# Reshaping a nanobody against RecX

Our target is the regulatory protein RecX from Actinomycetota: MLTHLKARGVEDQVANATIFRLQEAGLVNDLEFAKAWTESRHNHKKISKRVIATELRQKGVEQEQILEALETIDDGAEYQSAFSLAMKKYATMSRLESDVQIRRIQSLLQRKGFAFPVITQVIRDLGIGTEFND

Our starting binder is this nanobody, numbered sequentially along its chain: EVQLVESGGGLVQPGGSLRLSCAASGRIPDSGSLGWFRQAPGKGRELVASIKLIFDETYYPDSVEGRFTISRDNAKRMVYLQMNSLRAEDTAVYYCAAKTEDVGGRLITYWGQGTQVTVSS

Co-folded model of the target and the binder:
Amino acid sequence: MLTHLKARGVEDQVANATIFRLQEAGLVNDLEFAKAWTESRHNHKKISKRVIATELRQKGVEQEQILEALETIDDGAEYQSAFSLAMKKYATMSRLESDVQIRRIQSLLQRKGFAFPVITQVIRDLGIGTEFND
Amino acid sequence: EVQLVESGGGLVQPGGSLRLSCAASGRIPDSGSLGWFRQAPGKGRELVASIKLIFDETYYPDSVEGRFTISRDNAKRMVYLQMNSLRAEDTAVYYCAAKTEDVGGRLITYWGQGTQVTVSS
């Protein structure tokens, strides 16, 4: 049911609204809703587990079901989401100094809710500052 | 620690071509960069080619663009410099270089010993 809506190529905002309306109508249970919300937010918007947990709590999902839904995002997937965002941001800053690039990427990832260890590893893997100048 | 060893230098006529090779003793992380520098007699060392590994992004100064090409083979831990349409002013010692972070996060540059390229009639 929720997978069918996602498979139709429904835009993220419409899919999220549809998922929420199905939950309100009692057509899906809270765990099914939490899993669908988690997949939509992480895969399409690259939102961290921490922010998704906050969103689900605000929508009335109990903590136990939130934790179970978030288990669908492994550590590798969360890293790849953070790295993808950082790469896109880094590409727009080719003329900036390395310390500015680092600060702006850190700020972006912090706003998306990624933990400090993830942010540190992403910045290290981008290798900002290892370019040869001239 | 990474050691870099250049080879492939020699004497070549103007308009000729030469390929330099650089063997690395260890893997350079994708977060690093590789480069070729040259130093002509009485002059400073200058960058002639570089590649940022994570993006496969290359750079060449105007003096060699279109004539020189940097490439790599990660499986063999090799870096190459293809030099075409060589001119007398390309005569120099050519150095392979790698720039990366060490385990403590410090930026470190590794240099080879250099290989001589002489372009002469």
């Amino acid at each position: 049911m929720l997978t069918h809506l996602k498979a139709r190529g429904v835009e993220d905002q419409v899919a999220n609204a549809t998922i929420f309306r199905l939950q309100e109508a009692g057509l899906v249970n809270d765990l099914e809703f939490a899993k669908a919300w988690t997949e939509s937010r992480h895969n399409h918007k690259k939102i961290s587990k921490r922010v998704i947990a906050t969103e689900l709590r605000q929508k009335g999902v109990e903590q136990e079901q939130i934790l179970e839904a978030l288990e669908t995002i492994d550590d590798g997937a969360e890293y790849q989401s953070a790295f993808s965002l950082a790469m896109k941001k880094y590409a727009t800053m080719s003329r900036l100094e390395s310390d500015v690039q680092i600060r702006r990427i850190q700020s972006l990832l912090q706003r998306k809710g990624f933990a400090f260890p993830v942010i540190t590893q992403v910045i290290r893997d981008l290798g900002i500052g290892t370019e040869f100048n001239d | 620690e990474v050691q870099l060893v250049e080879s492939g230098g020699g004497l070549v006529q103007p308009g000729g071509s030469l390929r330099l090779s650089c063997a690395a003793s260890g893997r350079i992380p994708d977060s690093g960069s590789l480069g070729w520098f040259r130093q002509a007699p009485g002059k400073g060392r200058e960058l002639v080619a570089s590649i940022k590994l994570i993006f496969d992004e290359t750079y060449y100064p105007d003096s060699v663009e279109g004539r020189f090409t940097i490439s790599r083979d990660n499986a063999k831990r090799m870096v190459y410099l293809q030099m075409n349409s060589l001119r007398a002013e390309d005569t120099a010692v050519y150095y392979c270089a790698a720039k990366t972070e060490d385990v403590g996060g410090r930026l470190i540059t590794y240099w080879g010993q250099g290989t001589q390229v002489t372009v002469s009639s």

However plausible they look, the structures and binding effects we discuss are computed, not measured.

## 1. G35S+Y59N+K99R

We begin with G35S+Y59N+K99R, and predicted affinity falls. In the starting binder, G35 grazes target F132, K99 lies against target T130 and F132, and Y59 hydrogen-bonds to the backbone of target D134. Larger side chains may crowd F132, but the variant cannot be placed reliably, so that remains an inference. We keep the starting design.

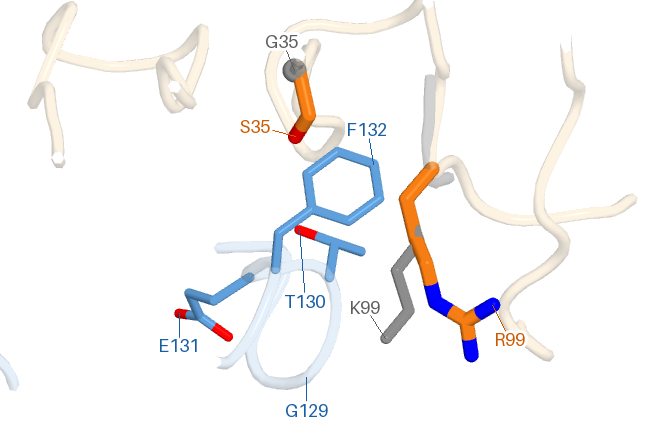
K99R and G35S are overlaid on the earlier pose near target G129 to F132, with old side chains gray, new ones orange and target residues blue. The close-ups each come from a single predicted structure, whose polar contacts are dashed; the description keeps to bonds found in a majority of the models.

## 2. S31K+G35L+Y59R

Next comes S31K+G35L+Y59R, which is inferior by the score. Binder S31, in CDR1, rests against target D125 and uses its backbone to hydrogen-bond to target T130. Again we have no trustworthy pose for the variant. Both steps so far put a side chain on binder G35 and remove binder Y59, so either change could be costly.

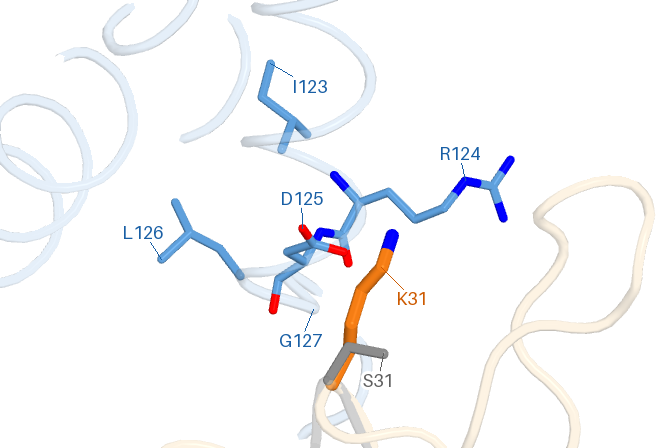
S31K is overlaid on the earlier pose beside target I123 to G127.

## 3. F55L+E101F

With F55L+E101F, predicted affinity rises. In CDR2, leucine keeps the contacts that phenylalanine makes with target M87 and Y90 and adds A91, all in a helix. In CDR3, position 101 trades a salt bridge with target R124 for packing against target loop residues G127 and T130. Binder K52 also gains contact with target Y90.

Leucine may fit the helix more closely, and a ring lying on the loop may be worth more than a charge pair that competes with water. We cannot separate these effects, and we carry both replacements forward as the best design so far.

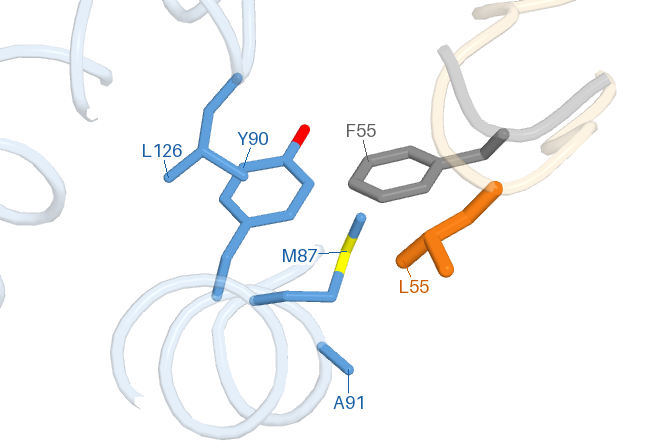
F55L is shown with target M87, Y90, A91 and L126.

## 4. S31E+K99V+G105Q

Now we try S31E+K99V+G105Q, and it is far inferior by the score. In the best design so far, K99 of CDR3 reaches target T130 and F132 and hydrogen-bonds to the backbone of target E131. Valine has neither lysine's reach nor its amino group. Glutamate at binder position 31 might also repel target D125. Both ideas are tentative, since no dependable pose emerges.

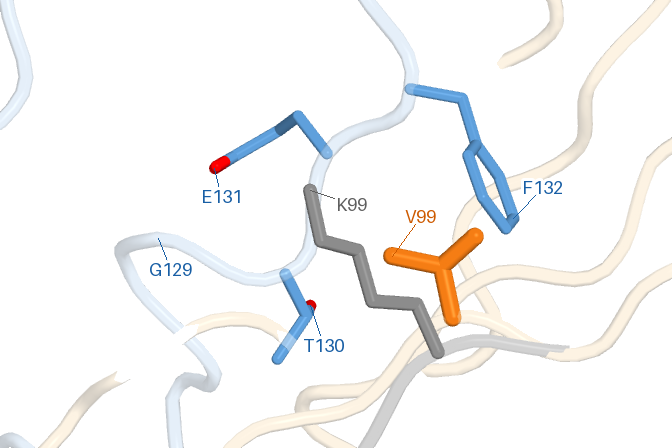
K99V is overlaid on the earlier pose with target G129 to F132.

## 5. S33N+L55F+R106E

For S33N+L55F+R106E, predicted affinity falls. Binder N33 preserves serine's hydrogen bond to the target T130 backbone and its contact with F132, and adds packing against T130. Restoring binder F55 exchanges target A91 for L126, while position 106 has no lasting contact either way.

Look at the neighbors, though. Binder S31 loses its backbone hydrogen bond to T130, and binder K52 and F101 stop packing against target E131 and G127, respectively. The larger residues may be unsettling the fit along the loop.

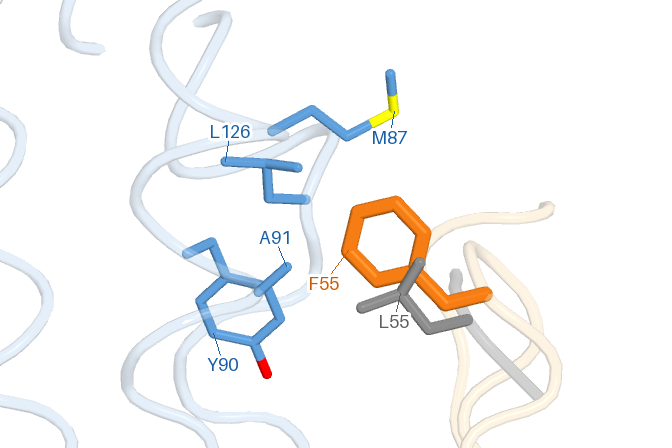
L55F appears beside target M87, Y90, A91 and L126.

## 6. S31N+L34I

S31N+L34I leaves predicted affinity essentially unchanged. Binder N31 retains serine's contacts, adds a hydrogen bond to the backbone of target R124 and reaches target G127. Binder position 34 only brushes target F132, before and after. The added contacts bring no clear benefit here, and neither replacement is kept.

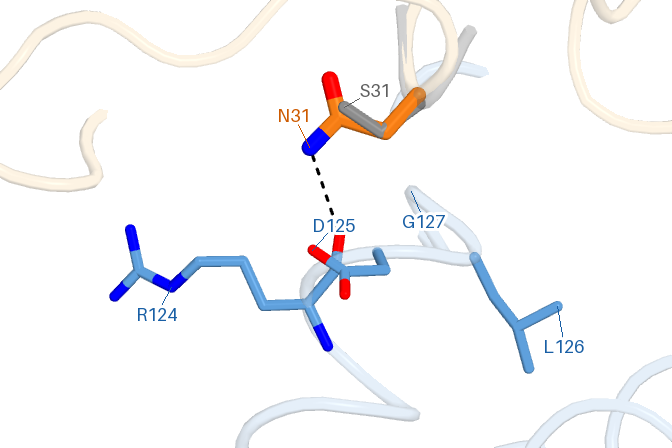
S31N is shown with target R124 to G127.

## 7. D30S+V103S

The pair D30S+V103S is about level by the score. Binder position 30 has no stable target contact in either form, and S103 merely comes within grazing distance of target R124. Although binder E57 gains a hydrogen bond to target Y90, the replaced residues seem too peripheral to matter much. We stay with the design from step 3.

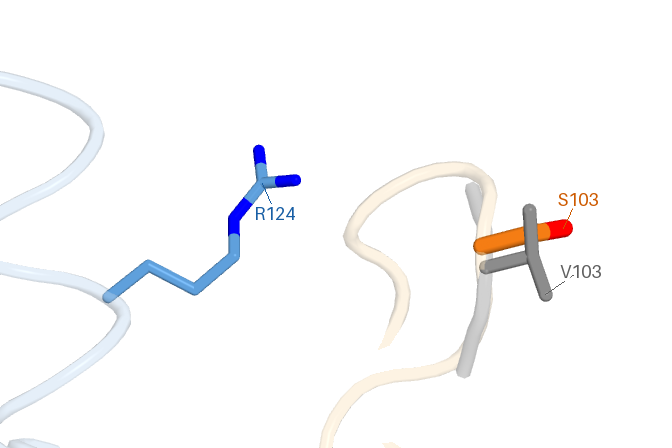
V103S appears with target R124.

## 8. G32A+K99V+G105D

With G32A+K99V+G105D, predicted affinity falls sharply. Beforehand, binder G32 and G105 only skim target T130 and R124, respectively, whereas K99 is closely engaged with the loop. The variant has no reliable pose to inspect. K99V is shared with the large drop in step 4, which makes it a natural suspect, but both steps also alter position 105.

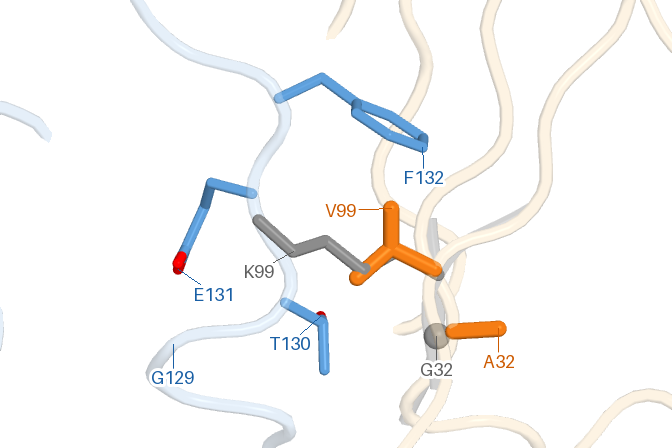
K99V and G32A are overlaid on the earlier pose near target G129 to F132.

## 9. S33E+L34E+G35V

S33E+L34E+G35V rewrites a stretch of CDR1 and proves far inferior by the score. The original residues all sit near target F132, with S33 also bonding to the target T130 backbone. We cannot place the variant with confidence, but acidic groups are poor company for a hydrophobic ring and may repel target E131. Valine could also fill space that glycine leaves for F132.

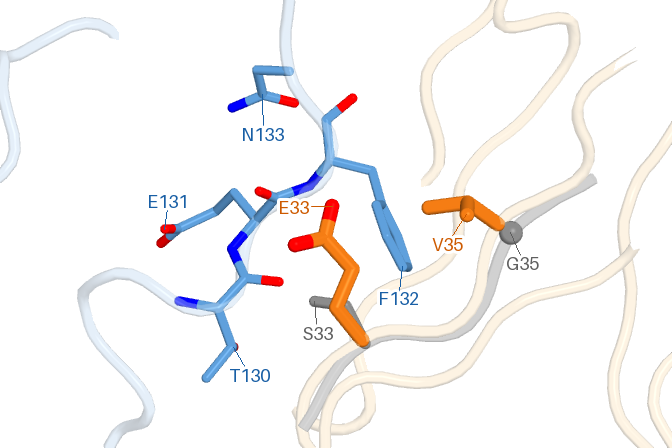
S33E and G35V are overlaid on the earlier pose beside target T130 to N133.

## 10. S31F+I54V

When we make S31F+I54V, predicted affinity falls. Binder F31 still touches target D125, but its backbone hydrogen bond to target T130 is gone. In CDR2, the shorter V54 keeps target M87 and exchanges F83 for L126. Binder S33 gains packing against T130, yet K52 loses its hydrogen bond there and F101 slips off target G127. A looser hold on the loop, the loss of F83, or both could be responsible.

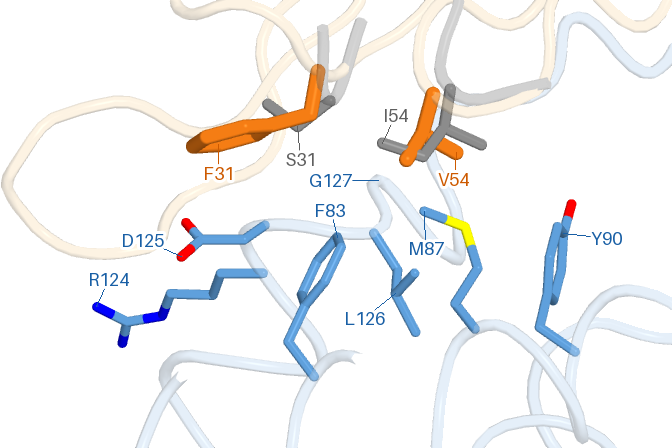
S31F and I54V are shown with target F83, M87, Y90 and R124 to G127.

## 11. S33T+K52R

S33T+K52R comes out inferior by the score. Binder T33 keeps serine's contacts and adds hydrogen bonding and packing with target T130. In CDR2, R52 preserves lysine's salt bridge to target E131 and its bonds to the target L126 and G127 backbone, but hydrogen-bonds to Y90 instead of T130. Meanwhile, binder S50 loses target F132, and F101 loses G127. Even chemically similar replacements, it seems, can be too bulky here.

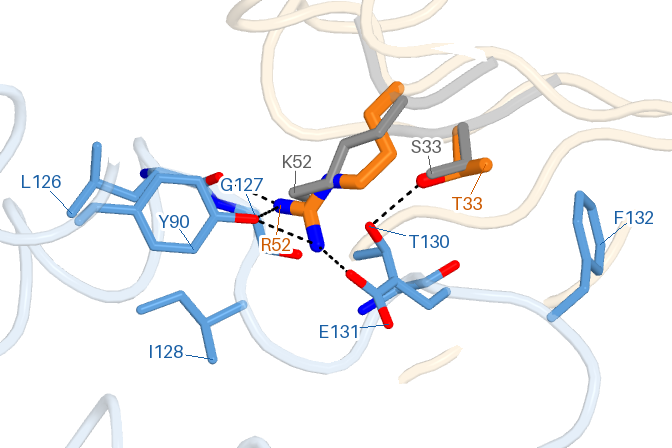
K52R and S33T appear among target Y90, L126 to I128 and T130 to F132.

## 12. K52N+I54V

Then comes K52N+I54V, and predicted affinity falls steeply. Binder K52 ties together target Y90, L126, G127, T130 and E131, and asparagine, short and neutral, probably cannot do that job. The variant yields no credible pose. Since I54V also appears in the milder decline of step 10, we suspect the lost lysine, without having isolated it.

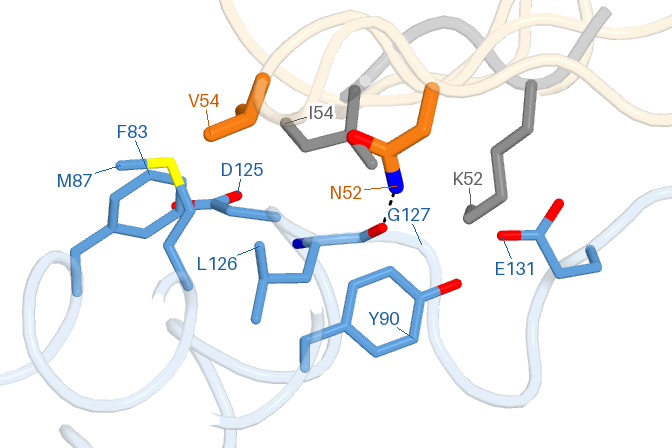
K52N and I54V are overlaid on the earlier pose with target F83, M87, Y90, D125 to G127 and E131.

## 13. S33H+L55K+E57A

The combination S33H+L55K+E57A is inferior by the score. Binder H33 adds contacts with target T130 and E131, but K52 loses its hydrogen bond to the former and its packing against the latter, and F101 again leaves target G127. Binder K55 only grazes the helical patch that leucine covers, suggesting that a charged side chain suits it poorly. Binder A57 gives up a faint contact with target S94. Step 3 still supplies the best design so far.

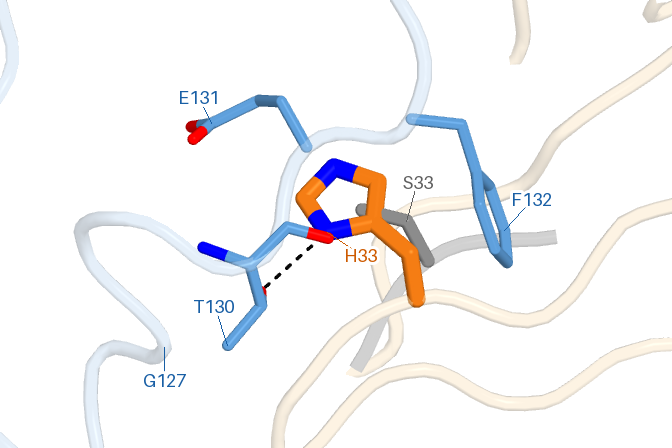
S33H is shown with target G127 and T130 to F132.

## 14. S31N+G32A+T100L

With S31N+G32A+T100L, predicted affinity rises. Binder N31 keeps the backbone bond to target T130, hydrogen-bonds to the backbone of target R124 and D125, and lies along D125 to G127. Binder A32 and L100, like their predecessors, just brush T130. Elsewhere, binder S33, Y59 and F101 gain packing with target T130, R95 and I128, respectively, while K52 stops packing against target E131.

Recall that S31N brings no gain alongside L34I. Perhaps A32 or L100 shapes the binder loops so that asparagine fits better, though their own contacts do not show this. All three replacements enter the best design so far.

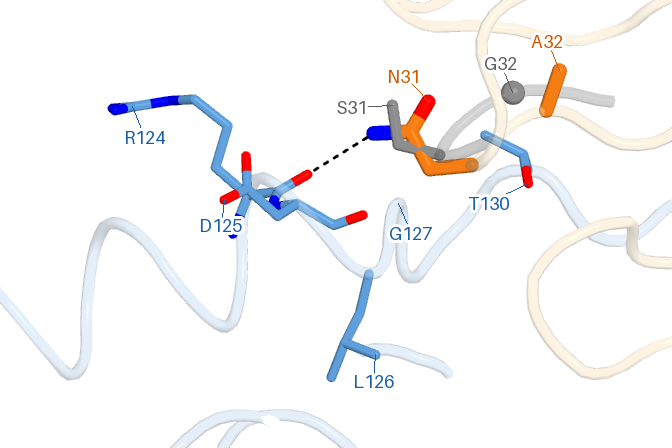
S31N and G32A appear beside target R124 to G127 and T130.

## 15. E57S+G105Y+R106E

On that background, E57S+G105Y+R106E is superior by the score. Binder Y105 rests against target R124, where glycine has no lasting contact, and aromatic rings often pair well with arginine. Binder S57 gives up glutamate's hydrogen bond to target S94, and position 106 still has no steady partner. Tyrosine offers the most visible explanation, though the changes in charge may contribute. We keep all three.

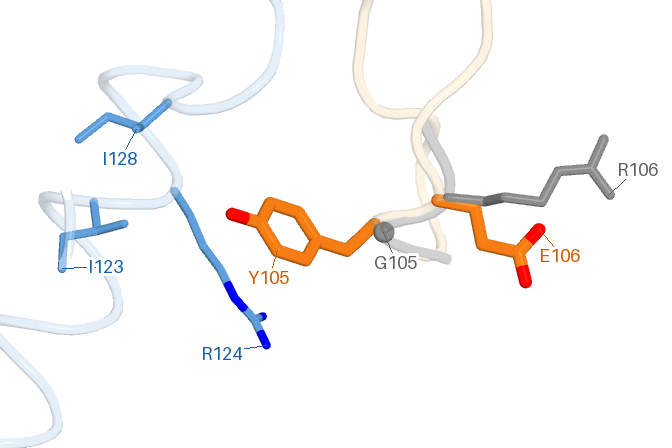
G105Y and R106E are shown with target I123, R124 and I128.

## What the predictions favor

The best design overall carries S31N+G32A+F55L+E57S+T100L+E101F+G105Y+R106E. It is far superior to the start by the score, and its interface is predicted with moderate confidence.

Here is its sequence: EVQLVESGGGLVQPGGSLRLSCAASGRIPDNASLGWFRQAPGKGRELVASIKLILDSTYYPDSVEGRFTISRDNAKRMVYLQMNSLRAEDTAVYYCAAKLFDVGYELITYWGQGTQVTVSS

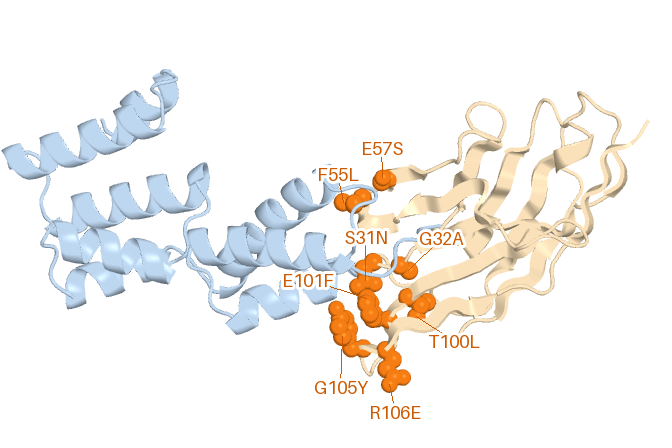
The whole final complex shows the target in pale blue and the binder in pale orange, with side chains that differ from the start as orange spheres.

So what does RecX want from a binder? The predictions favor a close grip on its loop from G127 to F132. Binder F37, L47, S50 and A97 surround target F132, while the long, positively charged K52 and K99 hydrogen-bond to the loop's backbone. Small residues appear best at binder positions 33 and 35, since every variant that enlarges either loses ground, though always alongside other replacements.

Around that core, the favored design has asparagine at 31 to bond with the target backbone, aliphatic residues at 54 and 55 against the helical surface, and aromatic rings at 101 and 105 against the target loop and R124. The predictions argue against replacing either lysine, putting a charge at 55, putting a bulky or charged residue at 31, or crowding target F132. Above all, they favor new contacts that leave the hydrogen bonds to the target loop intact.